The starting design was a nanobody that sat with all three of its CDR loops against a largely helical face of the target, a DUF6922 domain-containing protein from the Patescibacteria group.

Target sequence: MQQKKIPQKLQSVLWSSGVRKLNSERDKNYIIHQILSYGGLDEILWLFEKYGASQIIKTFTTTAFKDYRKARFYFVKNILLNLEDRDMSELLYVKNIPRDIRP

Starting nanobody: EVQLVESGGGLVQPGRSLTLSCAASGFTGRIFAAGWYRQAPGKQRELVAAILIVSTKYADSVKGRFTISRDNAKNSIYLQMNSLRPEDTALYYCAILGGDSGGGLNDLEFDYWGQGTQVTVSS

All structures and binding effects here were computed, not measured. Numbering runs sequentially along each chain rather than following an antibody scheme.

At the centre, binder Phe32 lay in a hydrophobic patch around target Leu41, Leu45 and Phe75. Binder Leu52, Ile53 and Val54 extended this cover to target Phe48 and Ile79. Around the rim, binder Arg30 and Lys57 formed salt bridges with target Glu49 and Glu84, respectively.

## Mutant 1: F32M

Binder Phe32, in CDR1, touched target Leu41, Ile44, Leu45, Phe75 and Leu80. With F32M, the binder was predicted to grip the target far worse than the starting design, the first baseline. No reliable pose emerged. Methionine is hydrophobic too, but its flexible chain probably could not replace a broad, rigid ring.

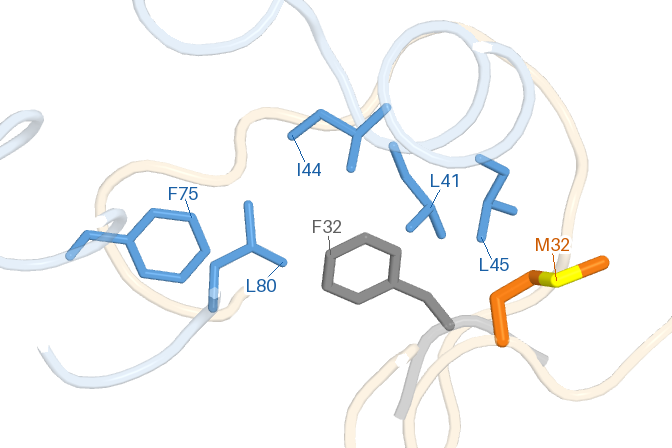
F32M is shown with the old side chain gray, the new one orange, and target Leu41, Ile44, Leu45, Phe75 and Leu80 blue. These views use one predicted model apiece and draw its polar contacts as dashes; some don't hold up in repeat predictions, and the text doesn't count them.

## Mutant 2: L105P and N106E

In CDR3, Leu105 rested on target Leu41 and Phe75, while Asn106 had no lasting partner. With L105P and N106E installed, the nanobody was modelled as a superior binder and became the baseline. Pro105 additionally reached target Ile44, and Glu106 lay against target Phe75 and formed a salt bridge with Arg72. A stiffer loop or the charge pair may have helped, but their contributions were not separated.

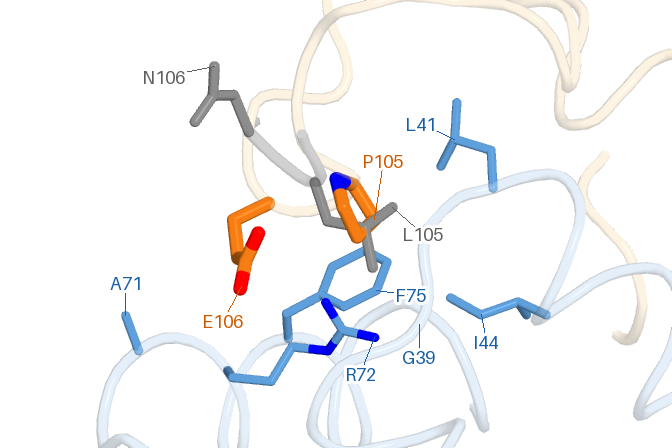
L105P and N106E appear with target Leu41, Ile44, Arg72 and Phe75.

## Mutant 3: D100S and P105V

In CDR3, Asp100 grazed target Asp42, and Pro105 contacted target Leu41, Ile44 and Phe75. Once D100S and P105V were introduced, predicted binding was looser, so neither was kept. Ser100 remained marginal, while Val105 gained target Gly40 but lost Ile44. Proline's fit or rigidity may have been missed, though this pair alone could not show that.

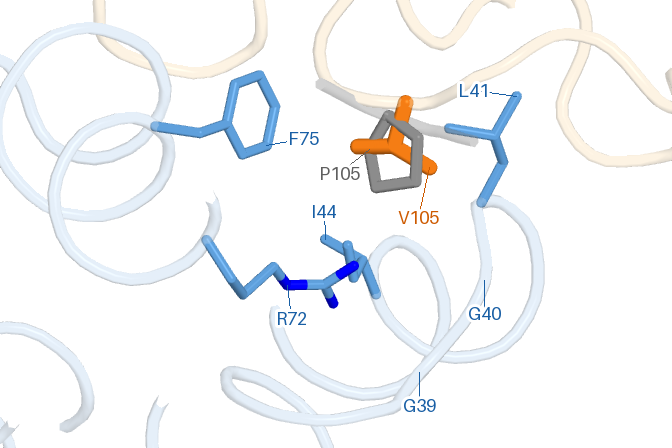
P105V appears with target Gly40, Leu41, Ile44 and Phe75.

## Mutant 4: R30W and I53P

In the baseline, CDR1's Arg30 formed salt bridges with target Asp42 and Glu49, bonded to the Asp42 backbone, and lay on Leu45 near the like-charged Lys9. CDR2's Ile53 touched target Leu45 and Phe48. In a word, the prediction for R30W with I53P was worse, and by a wide margin, so the baseline stood. The binder could not be placed with confidence. Tryptophan removed a complementary charge and proline may have distorted CDR2; either could have been responsible.

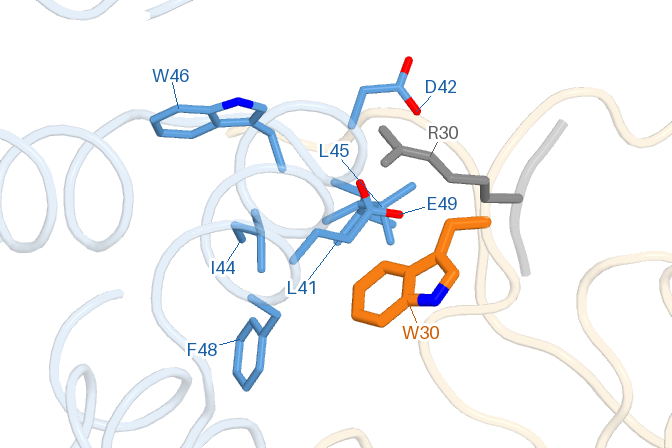
R30W appears with target Asp42, Leu45, Trp46 and Glu49.

## Mutant 5: G104D

Gly104, in CDR3, made no consistent contact. When the binder took on G104D, its predicted engagement was enhanced, and this became the baseline. Asp104 found no steady partner either, but neighbouring Pro105 gained contact with target Gly40 and Arg72. Replacing a flexible glycine perhaps settled the loop into a better shape.

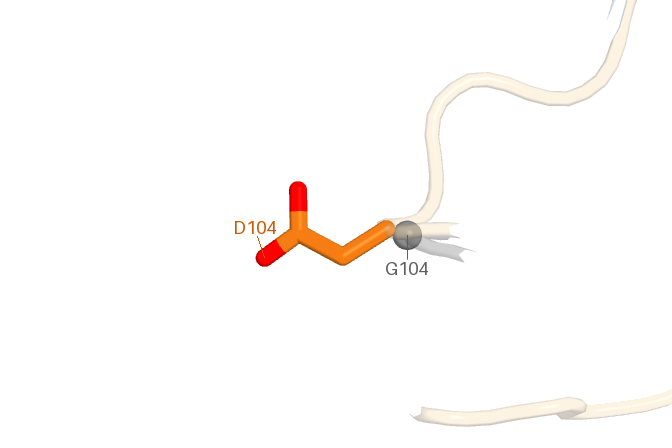
G104D appears with no target residue near enough to draw.

## Mutant 6: E106R

Binder Glu106 now paired with target Arg69 and Arg72 and leaned on Phe75. With E106R, the computed grip was worse, so glutamate stayed. Arg106 retained only the Phe75 contact, and binder Pro105 lost target Gly40, Ile44 and Arg72. The charge reversal probably turned attraction into repulsion, disturbing the adjacent packing too.

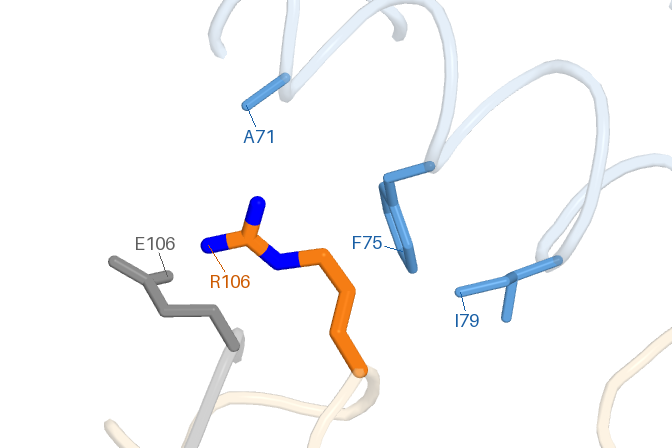
E106R appears with target Ala71, Phe75 and Ile79, the old binder overlaid on the new pose.

## Mutant 7: G98S

Gly98, in CDR3, only brushed target Leu41. With G98S installed, the design was predicted to be a superior binder and became the baseline. Ser98 was just as peripheral, so contacts did not explain the gain. Serine may have restrained the backbone.

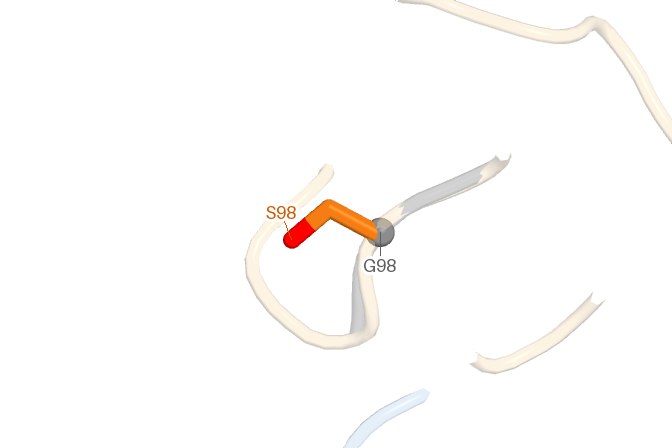
G98S appears with no target residue within drawing range.

## Mutant 8: D100S and G103A

In CDR3, Asp100 sat near the like charge of target Asp42, and Gly103 skimmed target Leu41. Once D100S and G103A were made, the nanobody was expected to bind about as before, and the baseline stood. Both new residues made only glancing contact, while binder Arg30 added packing against target Glu49. Two simultaneous changes could, however, have masked opposing effects.

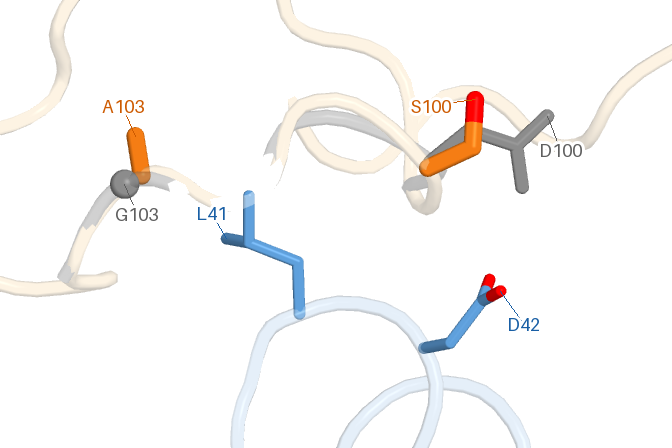
D100S and G103A appear with target Leu41 and Asp42.

## Mutant 9: G103A

Here binder Gly103, at the edge of target Leu41, changed alone. The one-word prediction for G103A was neutral, and it was not kept. Ala103 stayed marginal. Binder Arg30 and Phe32 gained packing on target Glu49 and Leu80, respectively, a reminder that added contacts need not improve a design.

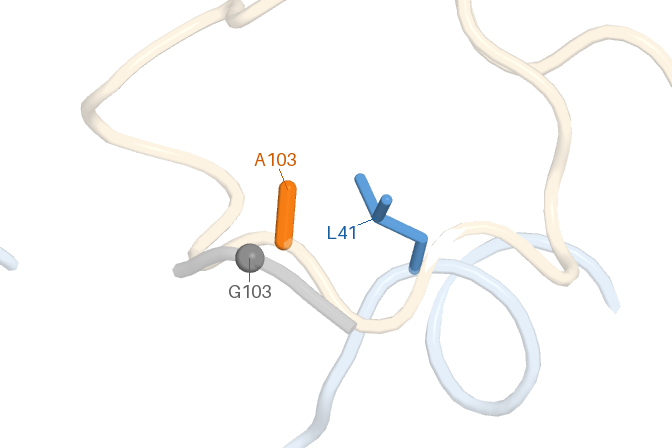
G103A appears beside target Leu41.

## Mutant 10: D100S

Binder Asp100, near target Asp42, also changed alone. When the binder took on D100S, its modelled engagement was preserved, and the baseline remained. Ser100 had no stable contact, suggesting that the like charges had cost little. This also pointed to P105V as the likelier problem in mutant 3, albeit on an earlier baseline.

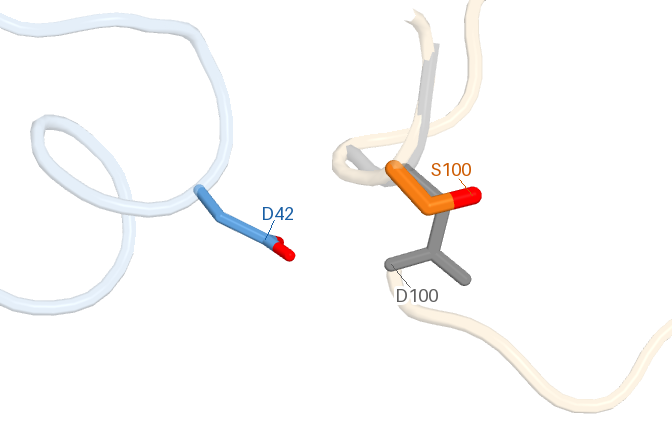
D100S appears with target Asp42.

## Mutant 11: A34V and G103A

CDR1's Ala34 had no regular target partner, and binder Gly103 grazed target Leu41. With A34V and G103A, the predicted grip was about the same, and neither was retained. Neither residue gained a contact. Binder Arg30 added packing on target Glu49, while binder Ser55 lost its packing on target Asn82. Both sites apparently tolerated a little more bulk.

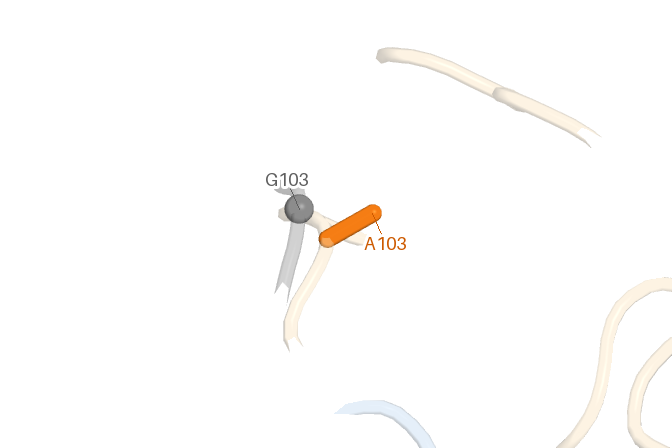
G103A appears with no target residue close enough to include.

## Mutant 12: G99F

Gly99, in CDR3, shared a backbone-to-backbone hydrogen bond with target Asp42. With G99F installed, the nanobody was computed to be an inferior binder, so glycine stayed. Phe99 covered target Leu41, Ile44 and Leu45, but the hydrogen bond disappeared, as did binder Arg30's salt bridge to Asp42. Binder Phe32 lost Ile44 and Leu45 while gaining target Leu80. The new ring probably competed for surface that Phe32 already filled, outweighing contacts gained elsewhere.

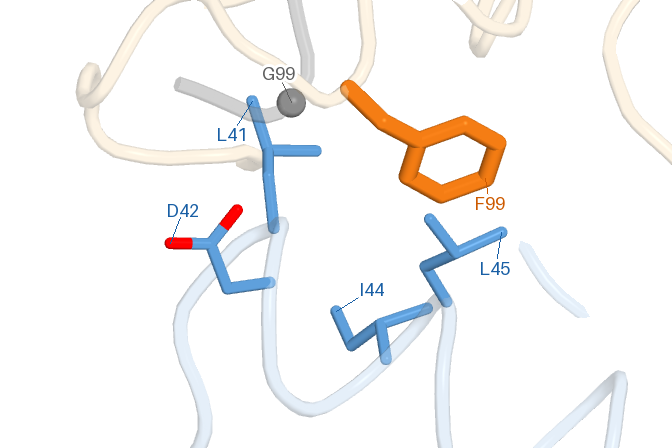
G99F appears with target Leu41, Asp42, Ile44 and Leu45.

## Mutant 13: G102R

Gly102, in CDR3, had no persistent contact. Once G102R was introduced, predicted binding was much as before, and the baseline was unchanged. Arg102 found no partner and probably faced solvent.

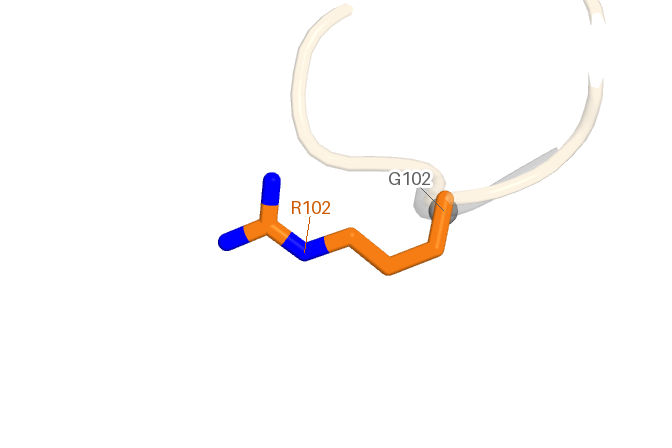
G102R appears with no target residue near enough to show.

## Mutant 14: I53V and S101V

Binder Ile53 lay against target Leu45 and Phe48, while CDR3's Ser101 brushed target Leu41. Summed up briefly, the prediction for I53V with S101V was far worse, and both were dropped. Val53 kept Phe48 but traded Leu45 for target Leu80, and Val101 stayed peripheral. Binder Lys57 lost its hydrogen bond to target Asn82, and binder Pro105 left target Gly40. Gains such as a salt bridge from binder Asp104 to target Arg69 did not compensate. Valine may have underfilled the site at 53, but neither substitution was tested alone.

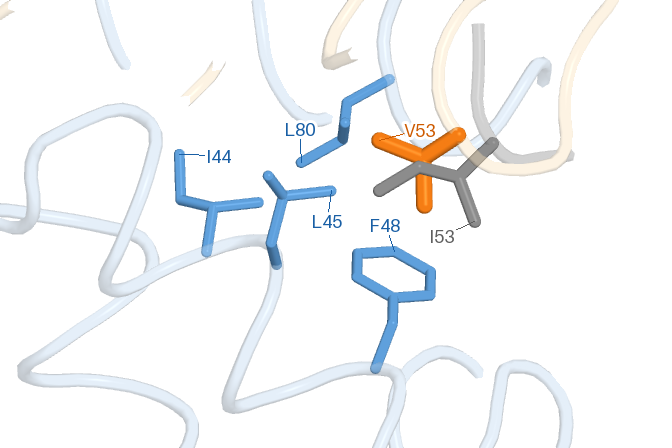
I53V appears with target Ile44, Leu45, Phe48 and Leu80.

## Mutant 15: S101Y

Binder Ser101 scarcely reached target Leu41. When the binder took on S101Y, its predicted engagement was impaired, so serine remained. Tyr101 was equally marginal. Binder Phe32 and Glu106 gained packing, but Lys57 lost its hydrogen bond to the backbone of target Asn78. Together with mutant 14, this hinted that the loop preferred a small polar residue here, though local contacts offered no clear reason.

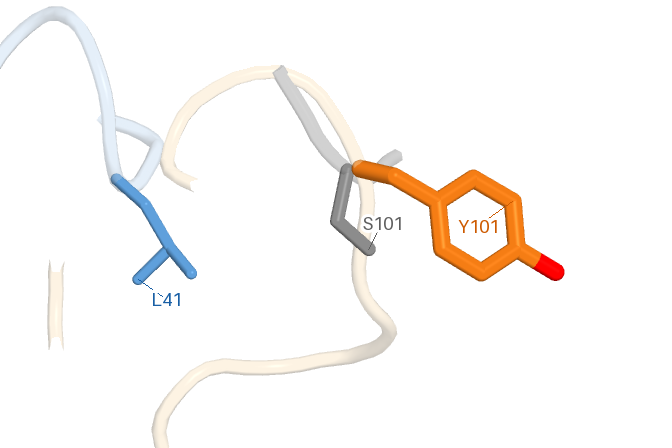
S101Y appears beside target Leu41.

## Mutant 16: S55D

Ser55, in CDR2, hydrogen-bonded to the backbone of target Ile79 and touched Asn82. With S55D, the modelled grip was far worse, and the substitution was discarded. Asp55 kept Asn82 but lost the bond, and the binder shifted. Although binder Leu52 and Leu97 gained contacts, Arg30 lost its salt bridge to target Glu49, and Phe32 lost target Ile44 and Phe75. Serine can donate a hydrogen bond to a backbone carbonyl, whereas charged aspartate cannot and was probably repelled.

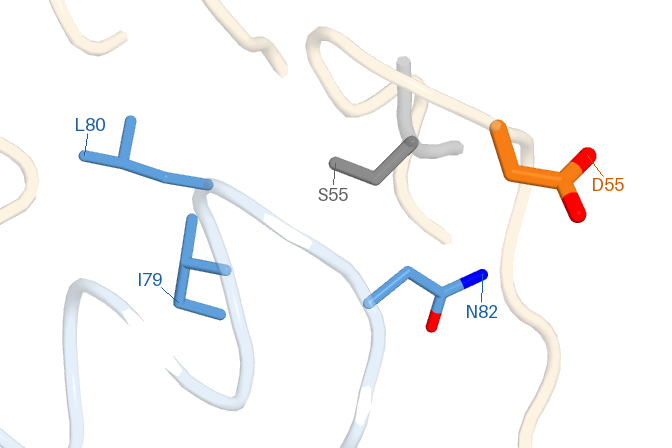
S55D appears with target Ile79, Leu80 and Asn82.

## The final design and what the target favored

The best design carried G98S, G104D, L105P and N106E. It was predicted to bind far better than the start, with moderate confidence in the modelled interface.

Final nanobody: EVQLVESGGGLVQPGRSLTLSCAASGFTGRIFAAGWYRQAPGKQRELVAAILIVSTKYADSVKGRFTISRDNAKNSIYLQMNSLRPEDTALYYCAILSGDSGGDPEDLEFDYWGQGTQVTVSS

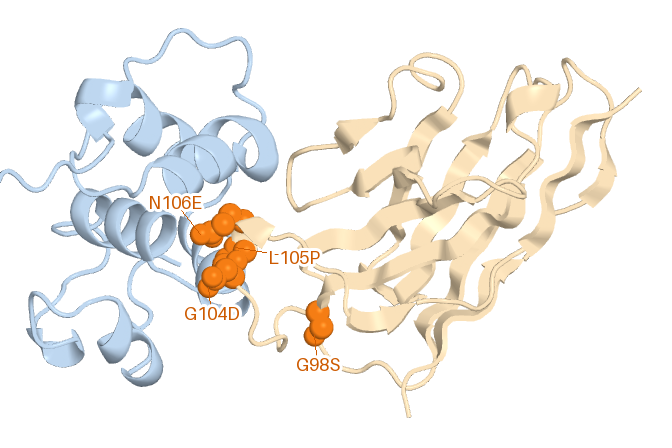
The final complex shows the target pale blue, the binder pale orange, and the G98S, G104D, L105P and N106E side chains as orange spheres.

The predictions favored a close hydrophobic fit over target Leu41, Ile44, Leu45, Phe48, Phe75 and Ile79. The binder supplied it with an aromatic ring at 32, aliphatic side chains at 52 to 54 and 97, and proline at 105. Around that core, they favored a positive residue at binder 30 for target Asp42 and Glu49, and a negative one at binder 106 for target Arg72. Binder Ser55, Lys57 and Gly99 provided hydrogen bonds to the target backbone, while Ser98 and Asp104 seemed to help indirectly.

The predictions argued against methionine at binder 32, negative charge at 55, positive charge at 106, and large rings at 99 or 101. Arg30 and Ile53 also looked worth keeping, although that evidence came only from paired substitutions.